Biochemist: The starting design is a nanobody against a DUF6894 domain-containing protein from Hyphomicrobiales.

The target is: MFYLYFHCAGPGEILIDRNGTEVLDLIEARDWAVTLARALVESAYGTRDFSDWHVYVSDEDDDEMLLIPFSAVMPTIH

The nanobody is: QVQLVESGGGVVQPGRSLRLSCAASGFPDIILGMGWYRQAPGKQRELVARIFSDPGRTNYADSVKGRFTISRDNSKNTMYLQMNSLKPEDTAVYYCAAHTLSPSGEILDHWGQGTQVTVSS

In silico complex, binder last:
């Protein structure tokens, strides 16, 4: 069990996860990060460039657990 | 704002089944995923099961694998927890939770009020 925070960061901007969520393992943490990144991109309707954005997954002590680039989770990229 | 309403709790004998429901309402947040948590007397709240908004991804605590099944009915915007082969150690208040993305880009969580499940002979 992990209690993790899923921050989204790009050049000059950060969307801070103030609440966090409990996950069973790091595989689930990656699924959350992928889902969040895809939802954020979809909500922008192509009006924003997320190519240099990442999901930073940290624990309660701000230790980095995962770093997932948005480019790695785009379903339309071959 | 997102509201979550649990139902289906009750008192049952060991070996019996219950089905919990969680109805989600409140636009315009995007639901990223939903889950069931439980809190037994004198214990910390623990994750029981989770389902992501994208199809086919579920996860379960080891203590409930093979007995509990989480599912979602998108047409009713409702999540379910089928609890089979209930044991006394499953006695707890069960909470529905949702992790959402607001229109302003905020990452939020939402909790229901809880429904009591009691398993005793």
């Amino acid at each position: 069990m992990f209690y993790l925070y899923f921050h989204c960061a790009g050049p000059g901007e950060i969307l801070i996860d103030r609440n966090g969520t409990e996950v069973l393992d790091l595989i689930e943490a990656r699924d959350w990060a992928v889902t969040l990144a895809r939802a954020l991109v979809e909500s922008a309707y192509g009006t924003r460039d997320f190519s240099d954005w990442h999901v930073y997954v940290s624990d309660e002590d701000d230790d980095e657990m995962l770093l997932i680039p948005f480019s790695a989770v785009m379903p339309t990229i071959h | 704002q997102v509201q979550l309403v649990e139902s289906g709790g009750g008192v049952v004998q060991p070996g019996r089944s219950l089905r919990l429901s969680c109805a989600a309402s409140g636009f315009p947040d995007i639901i990223l995923g939903m889950g069931w948590y439980r809190q037994a007397p004198g214990k910390q709240r623990e994750l029981v099961a989770r389902i992501f908004s994208d199809p086919g991804r579920t996860n379960y605590a080891d203590s409930v694998k093979g007995r509990f099944t989480i599912s979602r009915d998108n047409s009713k915007n409702t999540m379910y927890l089928q609890m089979n082969s209930l044991k006394p150690e499953d006695t707890a208040v069960y909470y529905c939770a949702a992790h959402t993305l607001s229109p302003s880009g905020e990452i939020l969580d939402h909790w229901g009020q809880g429904t009591q499940v009691t398993v005793s002979s």

How does it sit?

Structural biologist: It has no reliably predicted placement. All structures and outcomes here are computed, not measured, with binding judged from a modelled interface. Numbering is sequential along each chain, and mutations are always in the binder.

Biochemist: With that as the reference, what do p.Arg50Leu and p.Phe52Tyr do in CDR2?

Structural biologist: The design ranks lower, so the reference stays. It loses a charge and gains a hydroxyl, but neither version is placed dependably enough for contacts to explain the result.

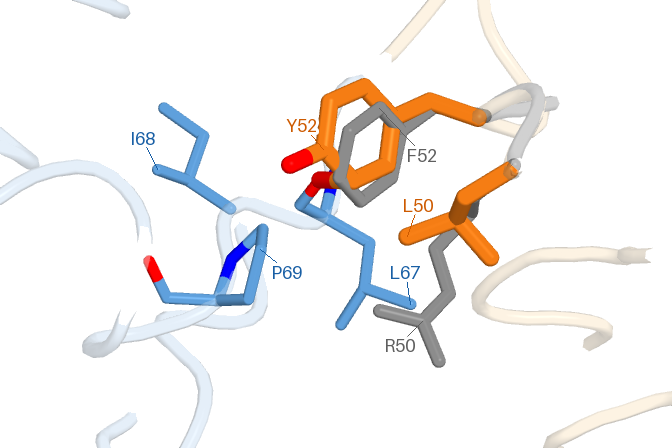
Mutations p.Phe52Tyr and p.Arg50Leu, with the old binder overlaid on the new pose, old side chains gray, new ones orange, and target Leu67, Ile68 and Pro69 blue. The close-ups each come from a single predicted structure, whose polar contacts are dashed; the discussion ignores those that don't recur across predictions.

Biochemist: And p.Phe52Lys?

Structural biologist: Computed binding goes up sharply, making this the reference. The binder now has a defined pose, with Lys52 forming a salt bridge to target Glu28 and lying against target Trp32. A charged tip on a hydrocarbon stem plausibly suits these acidic and aromatic helix neighbours.

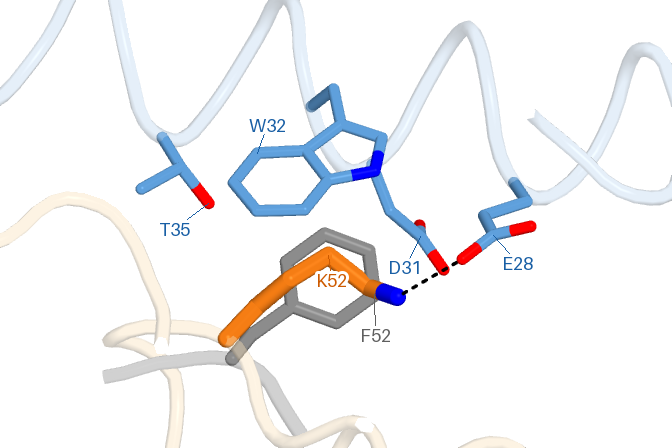
Mutation p.Phe52Lys with target Glu28, Asp31, Trp32 and Thr35.

Biochemist: What about p.Lys52Tyr?

Structural biologist: It underperforms in silico, so lysine stays. Tyrosine hydrogen-bonds to target Glu28 and rests against Asp31 and Trp32, which may not repay losing the salt bridge. Binder Ile107 also loses contact with target Asn19.

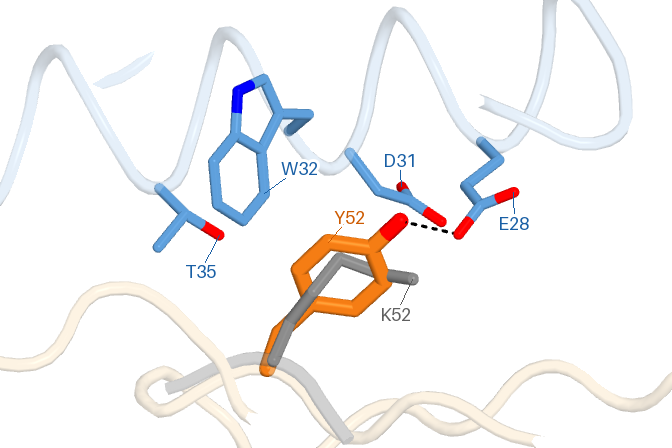
Mutation p.Lys52Tyr with target Glu28, Asp31, Trp32 and Thr35.

Biochemist: How about p.Leu32Thr, p.Lys52Arg and p.His99Phe, one in each CDR?

Structural biologist: That design ranks far lower and is dropped, with no trustworthy pose. In the reference, all three residues touch target Trp32, and binder Leu32 also meets target Thr35 and Leu36. Disturbing this cluster may be costly, though no single mutation can be blamed.

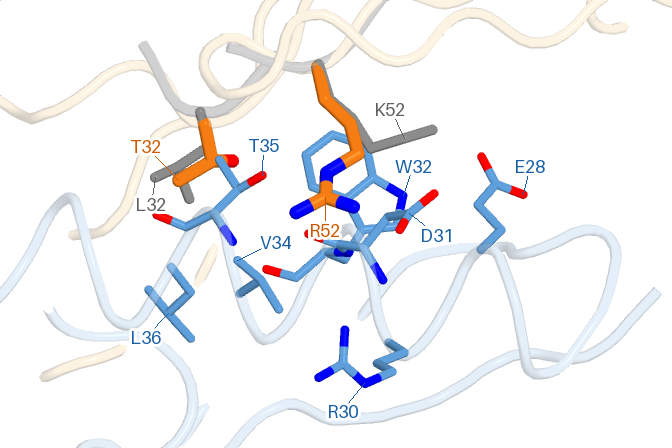
Mutations p.Lys52Arg and p.Leu32Thr, overlaid on the earlier pose, with target Glu28, Trp32, Thr35 and Leu36.

Biochemist: What does p.Ile107Asn do in CDR3?

Structural biologist: The modelled interaction gets much weaker, so isoleucine stays. It lies against target Asp17, Asn19 and Leu36, whereas asparagine keeps only Asp17, adding a hydrogen bond there. That bond apparently cannot replace the nonpolar contact with Leu36.

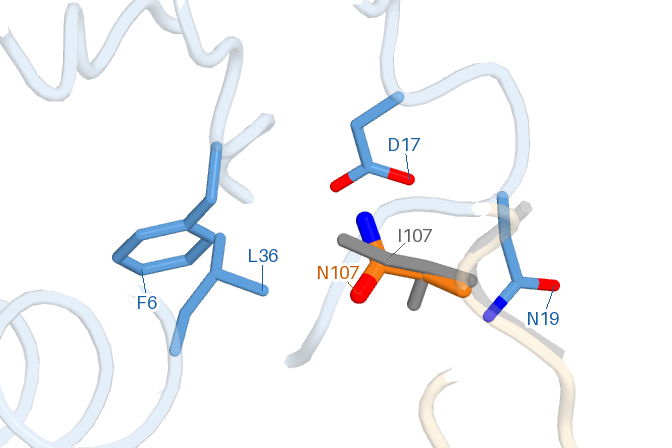
Mutation p.Ile107Asn with target Phe6, Asp17, Asn19 and Leu36.

Biochemist: And p.Pro55Thr in CDR2?

Structural biologist: It comes out behind in the prediction and is set aside. Neither residue consistently touches the target, and binder Asp54 gains a hydrogen bond to target Thr35, so the contacts leave the decline unexplained.

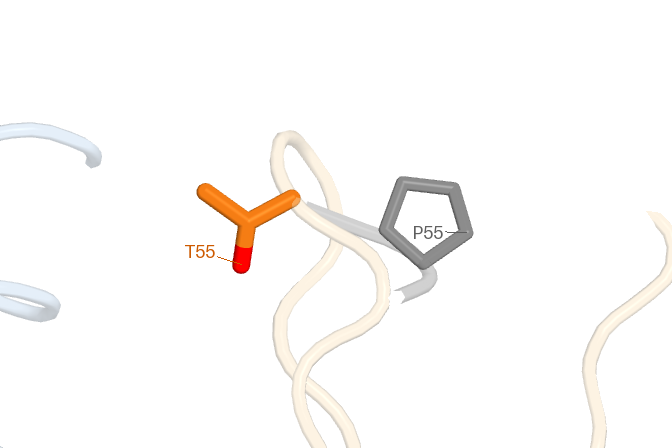
Mutation p.Pro55Thr, with the old binder overlaid on the new pose and no target residue near enough to draw.

Biochemist: What about p.Pro28Thr in CDR1 with p.Lys52Tyr and p.Pro55Thr?

Structural biologist: This design comes out ahead in the prediction and becomes the reference. In place of lysine's salt bridge, Tyr52 hydrogen-bonds to both the side chain and backbone of target Glu28, and lies along Asp31, Trp32 and Thr35. Binder Thr55 grazes target Arg38, while binder position 28 still makes no lasting contact. Binder Leu47 and Asp54 gain contacts with target Glu22 and Thr35 respectively, though others lapse. The mutations at 52 and 55 each ranked lower alone, so either Thr28 or the combination may be responsible.

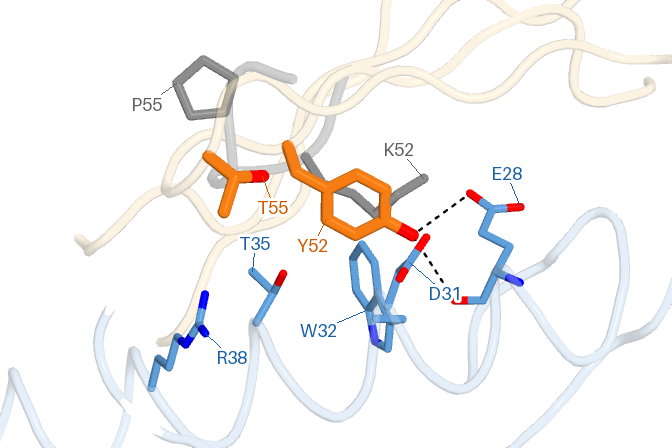
Mutations p.Lys52Tyr and p.Pro55Thr with target Glu28, Asp31, Trp32, Thr35 and Arg38.

Biochemist: And p.Ile30Tyr in CDR1 with p.Asp54Leu and p.Arg57Lys in CDR2?

Structural biologist: Computed binding falls steeply, the pose becomes uncertain, and none is kept. In the reference, binder Ile30 touches target Ala39 and Ser43, while binder Asp54 and Arg57 form salt bridges to target Arg38 and Asp31 respectively. Leucine cannot pair with a charge and tyrosine may be too bulky, but their effects are inseparable here.

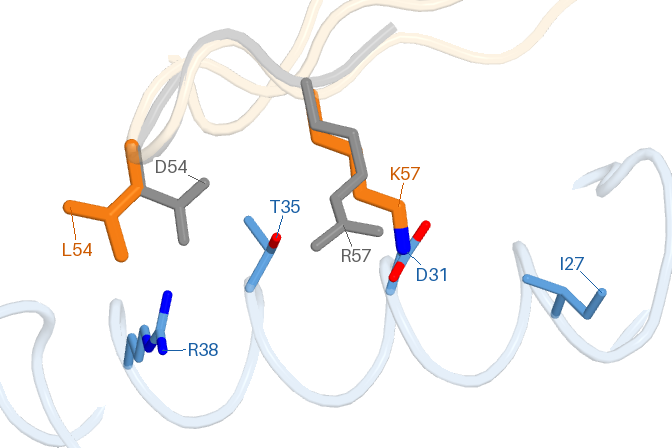
Mutations p.Asp54Leu and p.Arg57Lys, overlaid on the earlier pose, with target Ile27, Asp31, Thr35 and Arg38.

Biochemist: How do p.Arg57Asp, p.His99Tyr and p.Ile107His fare?

Structural biologist: They rank far lower, leaving the reference unchanged. Binder Asp57 puts a negative charge beside target Asp31, probably turning attraction into repulsion. Binder Tyr99 still meets target Trp32, and His107 adds target Phe6 and a hydrogen bond to Asp17. The contacts recently gained by binder Leu47 and Asp54 disappear, so repulsion is only one candidate cause.

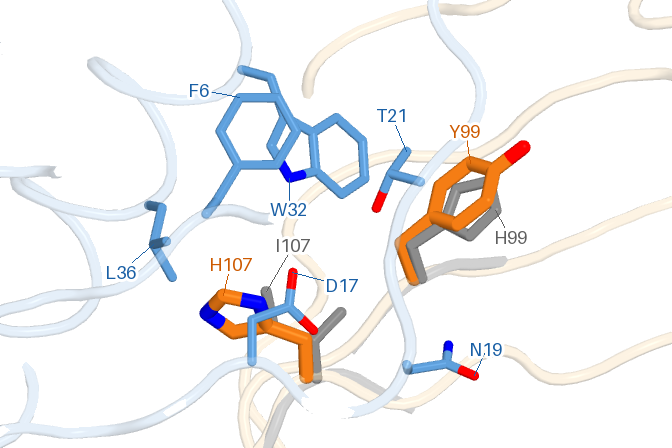
Mutations p.Ile107His and p.His99Tyr with target Phe6, Asp17, Trp32 and Leu36.

Biochemist: What about p.Ile31Val in CDR1 with p.Arg57Thr?

Structural biologist: The pair outperforms in silico and is carried forward. Binder position 31 has no stable target contact either way. Thr57 only brushes target Asp31, giving up the salt bridge, and binder Asp54 and Ile107 let go of target Thr35 and Asp17 respectively. The contacts do not explain the gain, but that salt bridge appears dispensable.

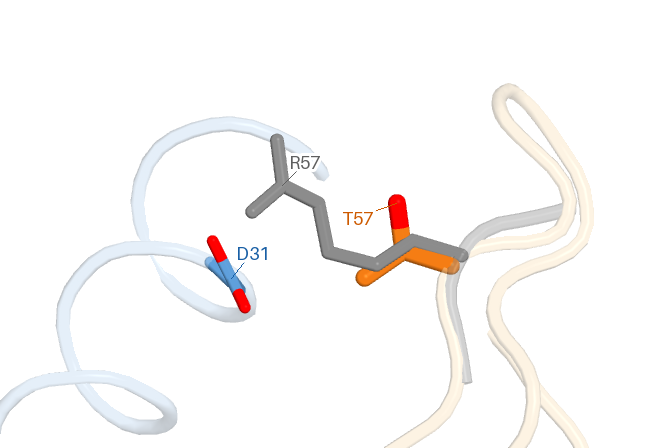
Mutation p.Arg57Thr with target Asp31.

Biochemist: And p.Leu32Lys with p.Leu101Trp and p.Asp109Thr, the latter two in CDR3?

Structural biologist: The modelled interaction weakens greatly, with no convincing pose, so the reference holds. Its two leucines together cover target Trp32, Thr35, Leu36, Ala39 and Leu40, and its Asp109 hydrogen-bonds to target Asn19. Adding charge and bulk over that largely nonpolar helix face could spoil the fit.

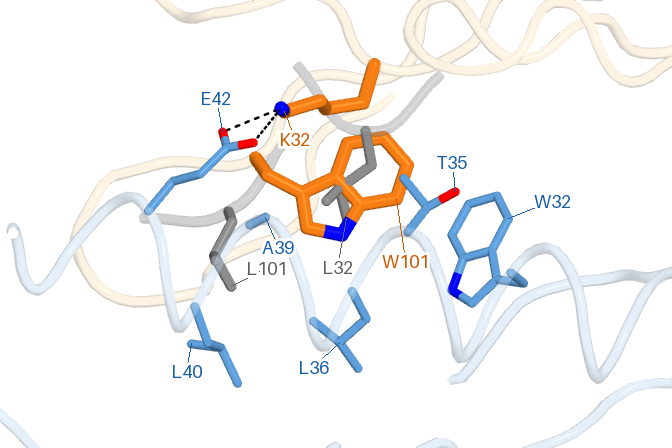
Mutations p.Leu101Trp and p.Leu32Lys with target Trp32, Thr35, Leu36, Ala39 and Leu40.

Biochemist: What does p.Tyr52Met do?

Structural biologist: Computed binding goes down, and tyrosine stays. Methionine retains target Trp32 and Thr35 but loses Asp31 and Glu28, including the hydrogen bond. Nonpolar contact alone seems less suitable here.

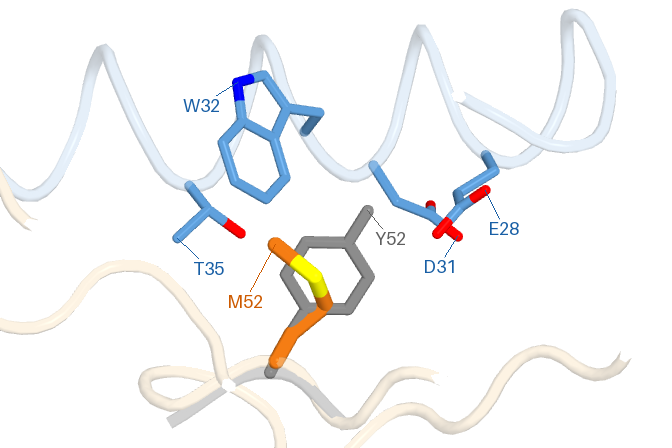
Mutation p.Tyr52Met with target Glu28, Asp31, Trp32 and Thr35.

Biochemist: And p.His99Trp?

Structural biologist: It ranks lower and is dropped. Either ring touches target Trp32, but binder Leu47 and Arg50 lose packing against target Glu22 and Glu28 respectively, and binder Asp109 loses its hydrogen bond. The larger ring may nudge the surrounding interface apart.

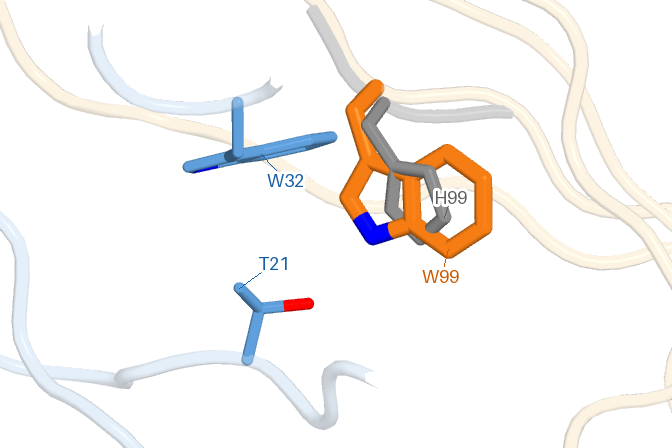
Mutation p.His99Trp with target Thr21 and Trp32.

Biochemist: How about p.Tyr52Phe, p.His99Asn and p.Ile107Arg?

Structural biologist: They come out far behind in the prediction, and none is retained. Binder Phe52 keeps tyrosine's packing but cannot hydrogen-bond to target Glu28, while Asn99 still touches target Trp32. Binder Arg107 leaves target Leu36 for a salt bridge with Asp17 and hydrogen bonds with Asn19 and Gly20. This echoes the trade made by asparagine at 107, although the other mutations may contribute.

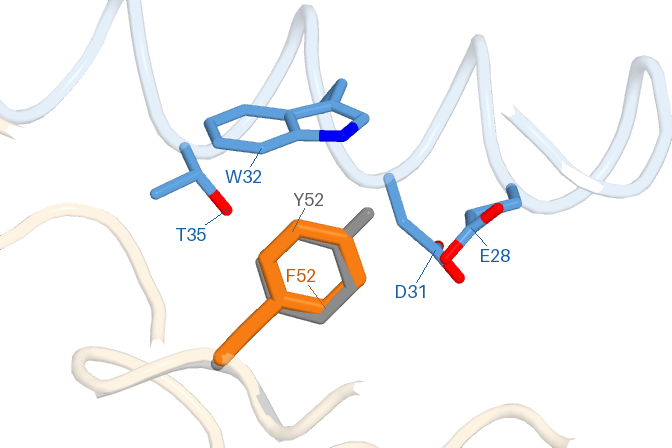
Mutation p.Tyr52Phe with target Glu28, Asp31, Trp32 and Thr35.

Biochemist: What about p.Arg50Lys with p.Leu101Tyr?

Structural biologist: The design underperforms heavily in silico, lacks a dependable pose and is discarded. In the reference, Arg50 forms a salt bridge with target Glu28, hydrogen-bonds to the Glu22 backbone and leans on Trp32. Lysine keeps the charge but may not reproduce that network, and replacing binder Leu101 on the target helix could matter too.

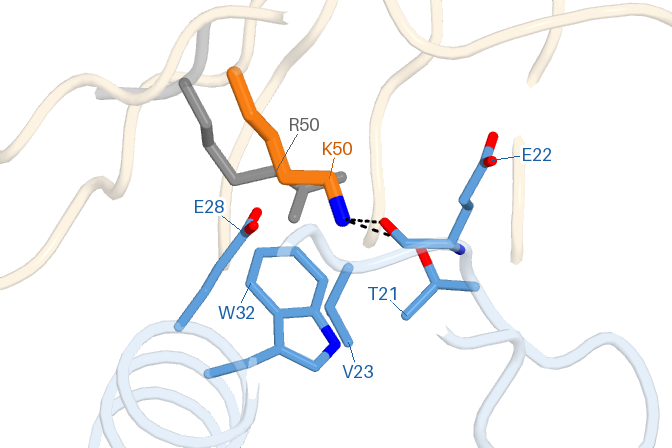
Mutation p.Arg50Lys with target Glu22, Glu28 and Trp32.

Biochemist: And p.His99Met with p.Leu101Tyr?

Structural biologist: Computed binding drops a long way, so the reference stands. Both positions keep their target partners: Trp32 for Met99, and Leu36, Ala39 and Leu40 for Tyr101. However, binder Arg50 and Tyr52 lose packing against target Glu28, and Tyr52 against Thr35, suggesting that altered shapes in CDR3 disturb CDR2.

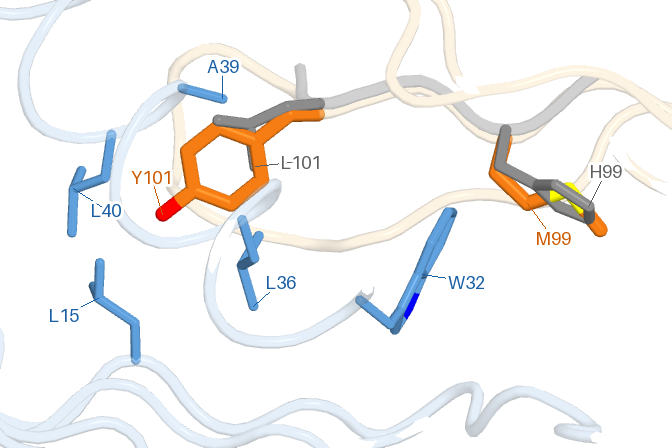
Mutations p.Leu101Tyr and p.His99Met with target Trp32, Leu36, Ala39 and Leu40.

Biochemist: What do p.Ile30Thr, p.Asp54His and p.Leu101Trp do?

Structural biologist: They rank much lower and are not kept. Binder Ile30 meets target Ala39, Glu42 and Ser43, whereas threonine only skims Ala39. Binder His54 touches target Arg38 without the salt bridge, and Trp101 trades target Ala39 for Leu15. Any of these could outweigh a new hydrogen bond from binder Asn59 to target Asp31.

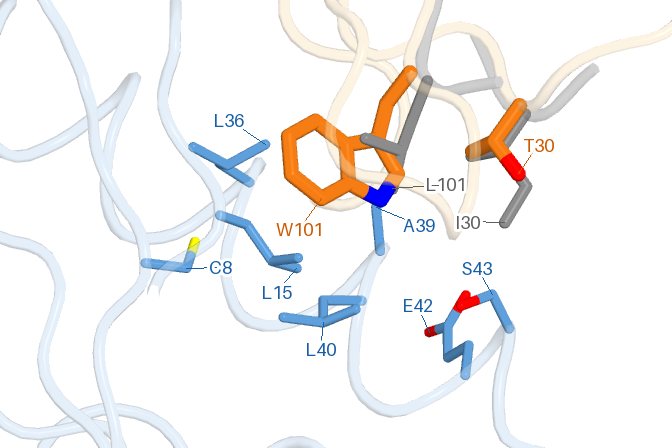
Mutations p.Leu101Trp and p.Ile30Thr with target Leu15, Leu36, Ala39, Leu40, Glu42 and Ser43.

Biochemist: Which design ranks highest overall?

Structural biologist: The one carrying p.Pro28Thr, p.Ile31Val, p.Phe52Tyr, p.Pro55Thr and p.Arg57Thr. It is far ahead of the start in the prediction, with moderate confidence in its modelled interface.

Its sequence is: QVQLVESGGGVVQPGRSLRLSCAASGFTDIVLGMGWYRQAPGKQRELVARIYSDTGTTNYADSVKGRFTISRDNSKNTMYLQMNSLKPEDTAVYYCAAHTLSPSGEILDHWGQGTQVTVSS

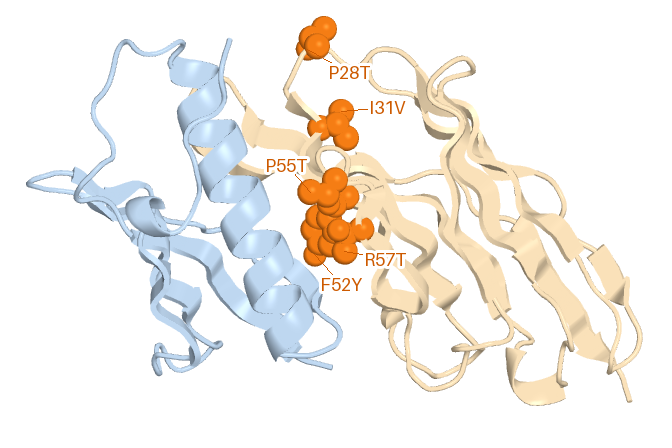
The whole final complex, with the target pale blue, the binder pale orange and side chains that differ from the start as orange spheres.

Biochemist: So what does this target want from a binder?

Structural biologist: The predictions favor aliphatic side chains along the target's helix face from Trp32 to Ser43, supplied by binder Ile30, Leu32, Leu101 and Ile107. The evidence is clearest for Ile107, the only one changed alone. Against target Trp32, they prefer histidine to bulkier tryptophan at binder position 99.

They also favor polar partners around that patch: Arg50 and Tyr52 for target Glu28, with lysine an alternative at 52, Asp54 for target Arg38, and Asp109 for target Asn19. Binder framework residues Tyr37 and Leu47 rest against target Glu22.

The predictions argue against trading contact with target Leu36 for polar bonds, or leaving binder position 52 unable to bond with Glu28. More tentatively, since these mutations come in groups, they disfavor large aromatics at binder position 101, polar or charged residues at 32, and a negative charge at 57.